Researcher: How does a small protein grip the edge of a strand, where backbone groups need hydrogen-bond partners and greasy side chains lie among charged ones? That is the problem posed by this site on a 2-oxoglutarate-Fe(II)-dependent oxygenase superfamily protein from an unclassified Sphingomonas.

The target sequence, possibly a single domain, is: MSSPAPLAVLKAITGADDTRFVDAQATAHAACDFLTAHDDEVAGKDRRAAYVFGLTPQWRAEWGGLLLFHDRDGMVEGLVPDFNTLDILAVPQLHSVSYVTPSAPTKRYSITGWLRAQRQPL

The starting minibinder, of 86 residues, is: QSLRVAVYDENGRRLEPEERLKDEDGNPVVFRFRENLPLDEPDSVYFVVFEINGRFFALILRRNGDELTAEVEEISEEEFELYLSQ

Backbone model:
């Protein structure tokens, strides 16, 4: 439900400290692309969460390109790419992007970024 | 390493979370939020409040086509609980 409180918060935040933790990249995964398992935890980066904008309309799971979360017992949870979705993940979470099959009719598009607890010097 | 989060769109509307993953203690650690925007509207703004391991943050997340920017501020627990209760 919409409410005026979130708008008031947006105005208050935009008037505060100009600190930014921007670490974003656009990605496209074509046929035969994949990303091996990792947890986004990088020494010195102090990453606390990750976010993924899904920009891939009408994707089917059999085309691969799934965001896969791995646990220690061999179970895997998968997210099918979608359009106009925002995924927010705690860091660390072991994950991969599965192989995009040659049958995929288009690329898997997303924008991925990280939220850090500390300002990152240049 | 639990994650508590709320997401609001630019009109102040709270998006419904999909809990996609829990840790071994049953705490949610991955959420998906959907937004039903027209496909020809490439820009979006979100207000995100989240708590990770006892620290609290507010974020303005802007998507302009394939560009993404973020403005983040650490907030108090009181502010976080107020925002989370919206």

Modeller: Every structure and binding effect here is inferred by computation, not observed. The binder's third strand, from V29 to E35, pairs with the target's backbone at A90, I88, L86 and N84, while its later strands cover a neighbouring surface that includes target Y51, F53 and L115.

Researcher: With that as the working design, characterise the effect of the binder mutations R20Q and R34L.

Modeller: Unfavourable: predicted binding suffers. Binder R20, in the second strand, lies against target L79, while R34 forms a salt bridge with target D82 and rests on T85. Leucine cannot replace that charge pairing, a possible cause, but the variant has no reliable placement to inspect.

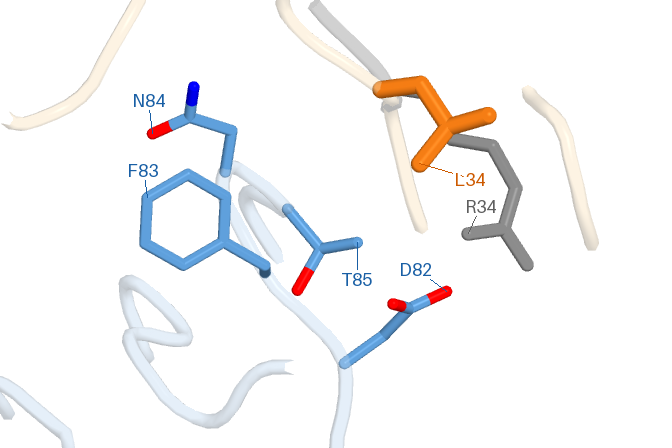
Close-up of R34L near target D82 and T85, with the old side chain gray, the new one orange and target residues blue. These views use one predicted model apiece and draw its polar contacts as dashes; the text follows the consensus of the predictions, so the two can differ.

Researcher: Is the binder improved by L21S with A58E?

Modeller: It appears not; modelled binding worsens, and the pose becomes uncertain. Binder L21, in the second strand, sits against target F69 and E77, and a small polar serine would probably leave that ring less covered. A58 has no consistent target partner.

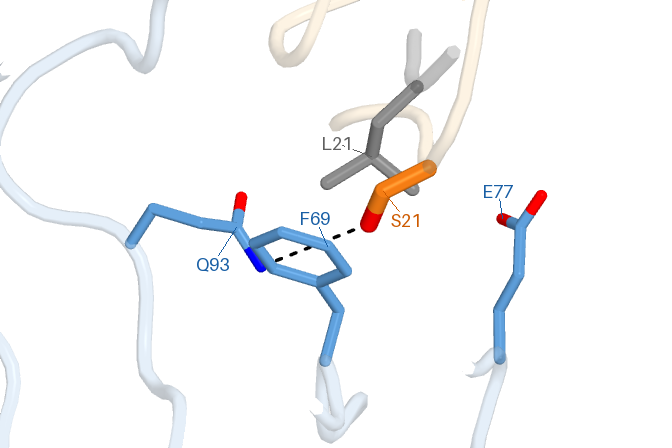
Close-up of L21S with target F69, E77 and Q93.

Researcher: Estimate whether G12S with R34A improves, impairs or maintains binding.

Modeller: It likely impairs it, with no dependable complex predicted. Binder G12, in a loop, only grazes target S3. Both replacements of R34 remove the charge facing target D82, which suggests that salt bridge matters, though neither comes alone.

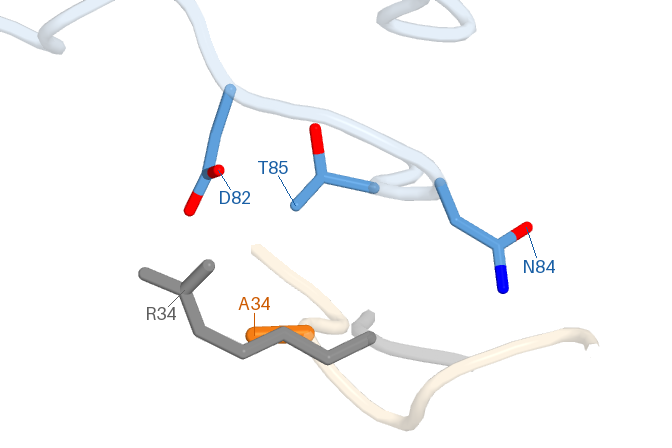
Close-up of R34A with target D82, N84 and T85.

Researcher: What effect do E71T and V72P have?

Modeller: A favourable one: predicted binding improves, and this becomes the working design. In the binder's sixth strand, E71 makes a salt bridge with target R20, and V72 leans on target F21. Afterwards T71 merely brushes target R20, and P72 just reaches target R116 and R119. These lighter contacts do not explain the gain.

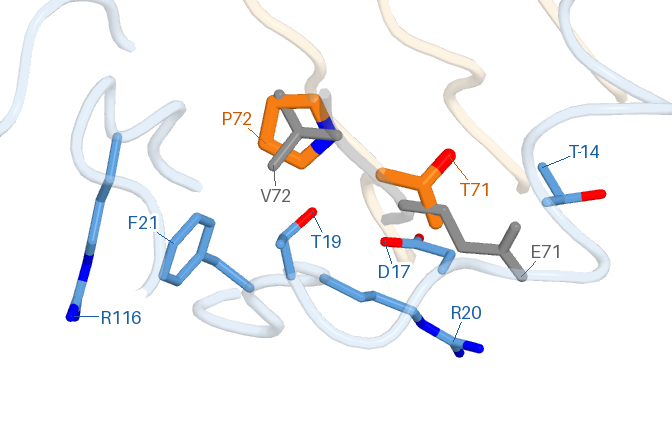
Close-up of E71T and V72P with target R20, F21 and R116.

Researcher: Do F33Y and R63V improve on that?

Modeller: Apparently not; predicted binding weakens, with no clear docking arrangement. Binder F33 hydrogen-bonds through its backbone to target L86 and lays its ring against I88. Tyrosine's hydroxyl may be unwelcome in such greasy surroundings. R63, in the fifth strand, hardly meets target L55.

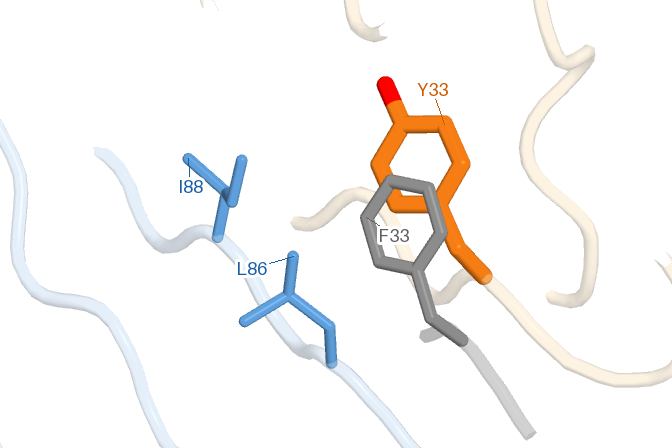
Close-up of F33Y with target L86 and I88.

Researcher: What is your estimate for V7F with V30L?

Modeller: It likely impairs binding severely, leaving no credible pose. Binder V7, in the first strand, skims target L86 and I88, while V30 fits against target F69 and L89. Both side chains grow, so either might crowd the paired strands.

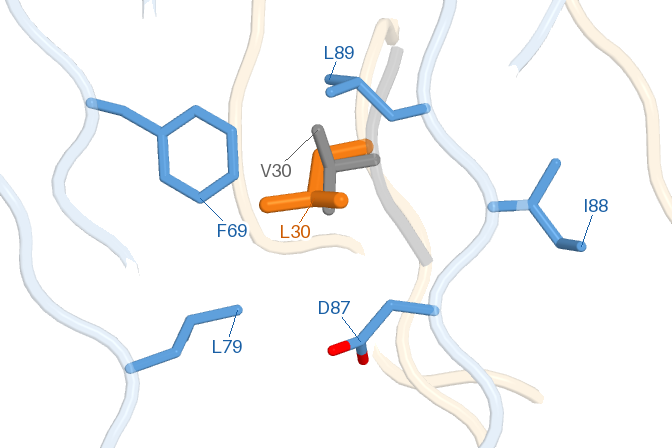
Close-up of V30L with target F69, L79 and L89.

Researcher: Characterise F33N together with I60L.

Modeller: Strongly unfavourable: predicted binding suffers greatly, and the binder's position is unresolved. Asparagine puts a small polar amide where binder F33 covers target I88. Leucine keeps the greasiness of fifth-strand I60 but changes the shape offered to target L10. Either could contribute.

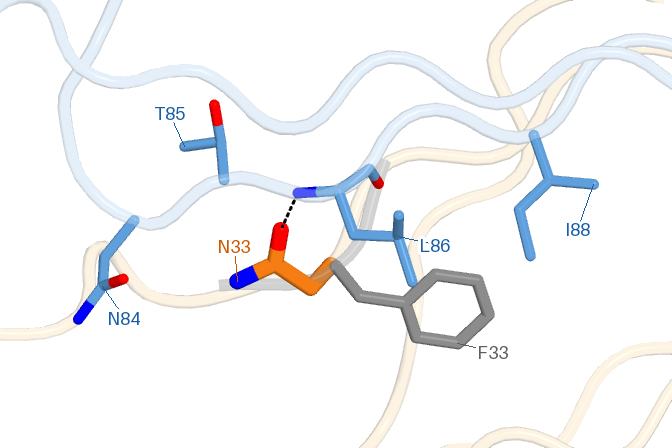
Close-up of F33N with target L86 and I88.

Researcher: Is the binder better with R20A and F33H?

Modeller: It appears not; modelled binding is much worse, without a trustworthy pose. Alanine lacks the reach of binder R20 toward target L79, and histidine offers target I88 a more polar ring. Tyrosine, asparagine and histidine all accompany losses, so position 33 plausibly prefers a nonpolar side chain, although each has a companion mutation.

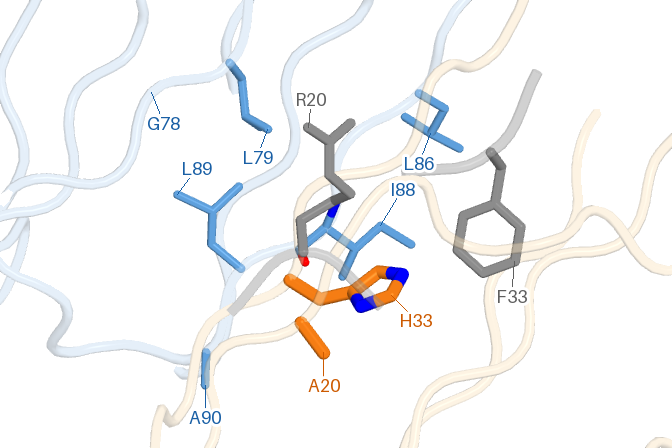
Close-up of F33H and R20A, laid onto the earlier design's pose, with target L79, L86 and I88.

Researcher: Would V48K with F57I improve, impair or maintain binding?

Modeller: A large impairment is predicted, and no placement is convincing. Binder V48, in the fourth strand, lies at the fringe of target I88, where lysine would bring charge into a hydrophobic area. Isoleucine also removes the fifth-strand ring that F57 sets against target A117.

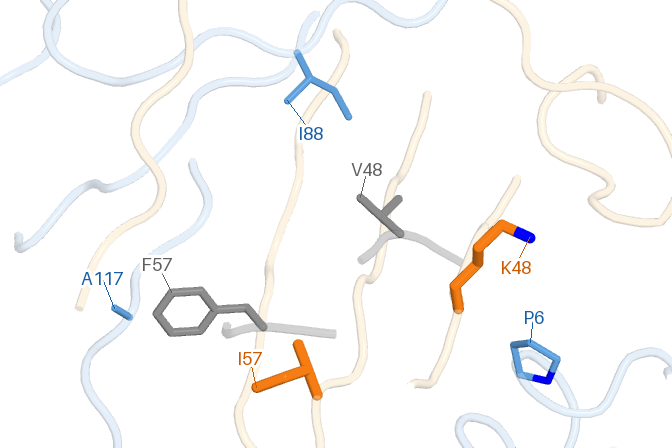
Close-up of F57I and V48K, laid onto the earlier design's pose, with target P6, I88 and A117.

Researcher: How do F31R and R63V affect binding?

Modeller: Very unfavourably: expected binding falls sharply, and the complex is ill-defined. Binder F31 pairs with target I88 through its backbone, which arginine could also do, so that contact alone offers no explanation. R63V, at the margin by target L55, has now featured in two losses and may share responsibility.

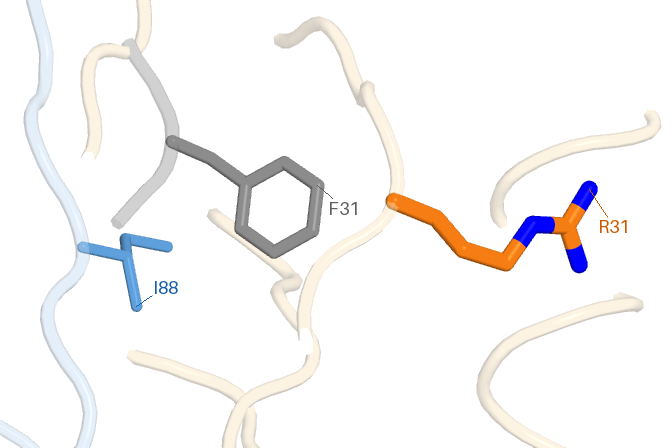
Close-up of F31R, laid onto the earlier design's pose, with target I88.

Researcher: Does F31D with N36H help?

Modeller: It seems not; predicted binding worsens, with the pose left in doubt. Aspartate is generally a poor strand former and might unsettle the pairing of binder position 31 with target I88. Binder N36, in the following loop, has no lasting target contact to lose.

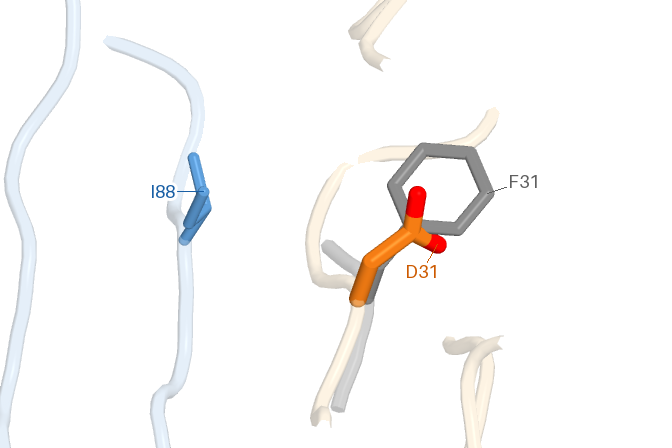
Close-up of F31D with target I88.

Researcher: Estimate the result of V29I with A70L.

Modeller: It likely impairs binding. Binder I29 keeps valine's backbone bond to target A90 and its contact with Q93, but now packs against F69 instead of A90. In the sixth strand, L70 meets target Y51 just as alanine does. The modelled pose shifts: binder L61 leaves target Y51, and binder E24 approaches the similarly negative target D71. The added bulk may displace the binder, outweighing new packing at target I88 and L79.

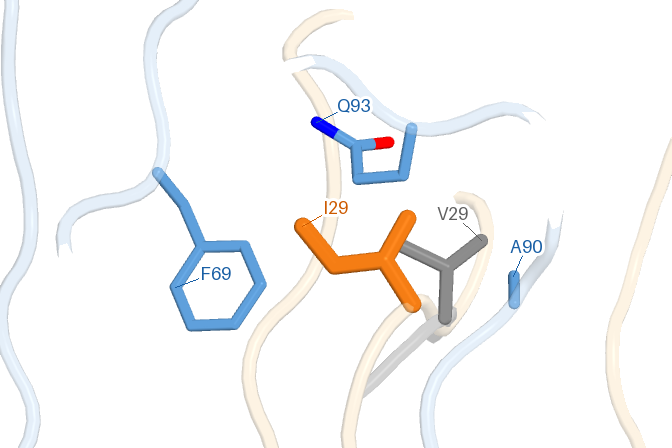
Close-up of V29I with target F69, A90 and Q93.

Researcher: Characterise the effect of F31I and N36G.

Modeller: Unfavourable: computed binding suffers. Binder I31 retains the backbone bond to target I88, G36 stays free of steady contacts, and binder L3 comes away from target A90. Since even hydrophobic, strand-friendly isoleucine accompanies a loss, the F31 ring may support the binder's own structure, though no variant isolates it.

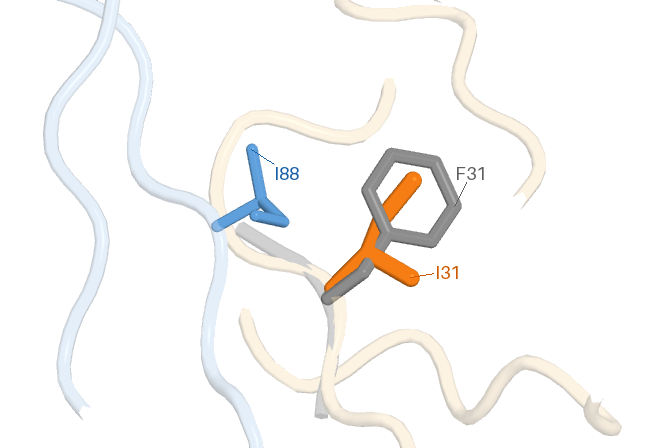
Close-up of F31I with target I88.

Researcher: Is anything gained from E73Y with Y83W?

Modeller: It appears not; predicted binding declines, and the arrangement cannot be pinned down. Binder E73, in the sixth strand, forms a salt bridge with target R119 that neutral tyrosine cannot keep. Y83, on the binder's helix, only glances off target V9, and tryptophan may fit awkwardly there.

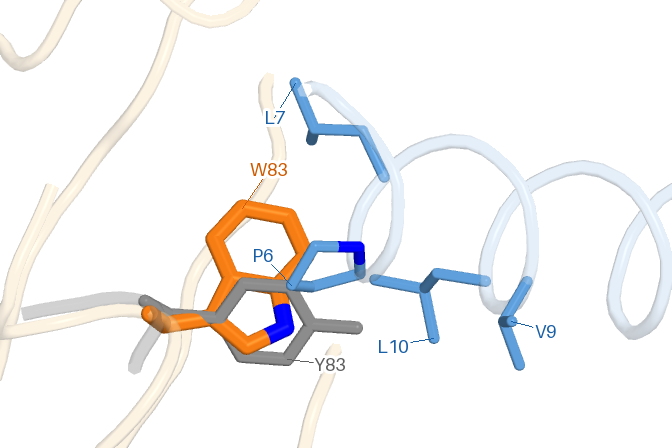
Close-up of Y83W with target P6, V9 and L10.

Researcher: What would you expect from R32H with I60W?

Modeller: It likely impairs binding greatly, and no firm pose emerges. Binder R32 stretches across target L79 and T85, hydrogen-bonds to the backbone of V80 and forms a salt bridge with D87. Histidine is shorter and mostly uncharged, so probably cannot do all that. Tryptophan, like leucine earlier, also reshapes binder position 60 beside target L10.

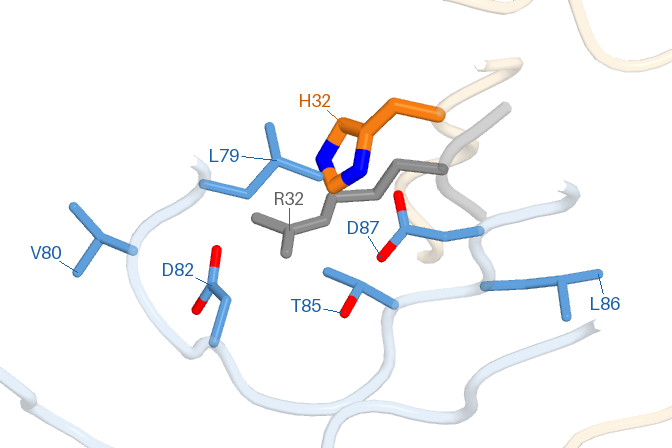
Close-up of R32H with target L79, V80, T85 and D87.

Researcher: Describe the effect of A58L and A70T.

Modeller: Neutral: predicted binding is about the same, so the working design stays. Binder L58 reaches target I13, where alanine has no stable contact, and T70 adds a hydrogen bond to target Y51 while still resting on it. Binder E24 also meets target R72. However, binder Y46, F47 and I60 lose target F53, P6 and L10 respectively, which may cancel the gains.

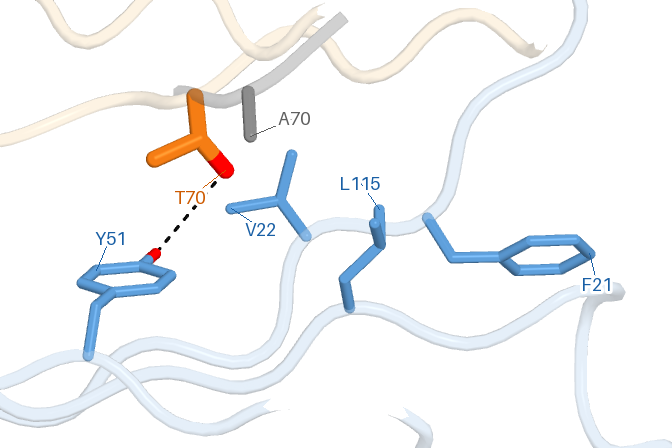
Close-up of A70T with target F21, Y51 and L115.

Researcher: Is the binder improved by E35L with F50V?

Modeller: It appears so, by a large predicted margin, and both mutations enter the working design. Binder E35, at the end of the pairing strand, contacts only target N84. Leucine keeps that backbone pairing and also nestles against target F53, T85 and L86. In the fourth strand, V50 preserves phenylalanine's contact with target L115, while binder V5 takes over from L3 against target I88. Replacing a charge with hydrocarbon beside a greasy patch is a plausible explanation, but F50V may contribute too.

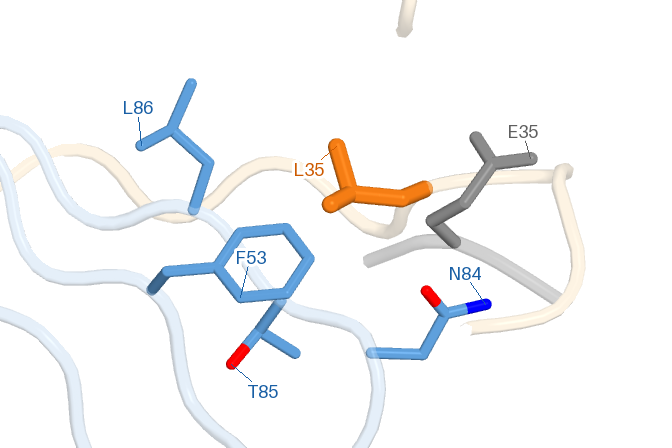
Close-up of E35L with target F53, N84, T85 and L86.

Researcher: Estimate whether V30A with E74F improves, impairs or maintains binding.

Modeller: It likely improves it, and both are carried forward. Binder A30 still touches target F69 and L89 but gives up L79, which binder E19 and R32 now engage as binder R20 leaves it. In the sixth strand, E74 scarcely reaches target A117, whereas F74 spreads across A117, Q118 and R119. That broader contact may help, although the mutations cannot be separated, and binder F33 and Y8 lose their packing against target I88 and P6.

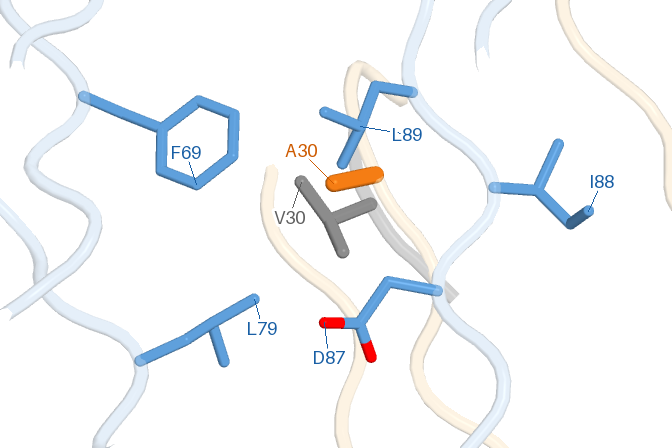
Close-up of V30A with target F69, L79 and L89.

Researcher: Which design comes out best overall?

Modeller: The one carrying V30A, E35L, F50V, E71T, V72P and E74F. Its predicted binding is far better than at the start, and its interface is modelled with confidence.

Its sequence is: QSLRVAVYDENGRRLEPEERLKDEDGNPVAFRFRLNLPLDEPDSVYFVVVEINGRFFALILRRNGDELTATPEFISEEEFELYLSQ

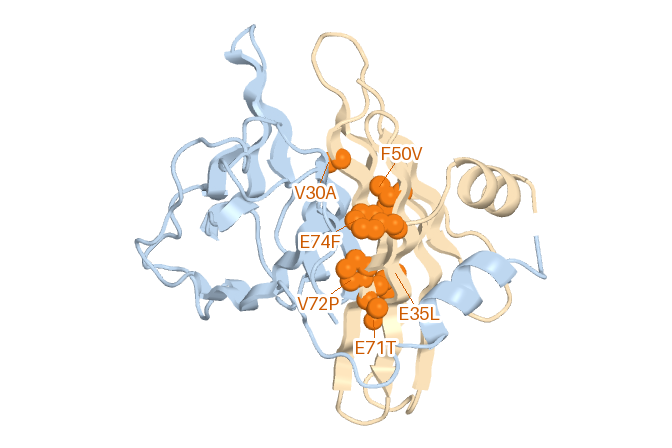
The whole final complex, with the target pale blue, the binder pale orange and side chains that differ from the start as orange spheres.

Researcher: So what does this target want from a binder?

Modeller: The predictions favour a strand whose positions 29, 31, 33 and 35 pair with the backbone of target A90, I88, L86 and N84. Along it, they favour arginines at 32 and 34 for target D87 and D82, phenylalanines at 31 and 33, a small side chain at 30, and leucine at 35 toward target F53 and L86.

Around that strand, the preferred design has binder L21 against target F69, V50 against target I88 and L115, F57 near target L115 and R116, and E73 and F74 by target R119. Because every step pairs mutations, these individual preferences remain inferences. The predictions argue against removing the strand's arginines, making its hydrophobic positions polar, or adding bulk at 29 and 30, and they favour new contacts that leave the strand pairing in place.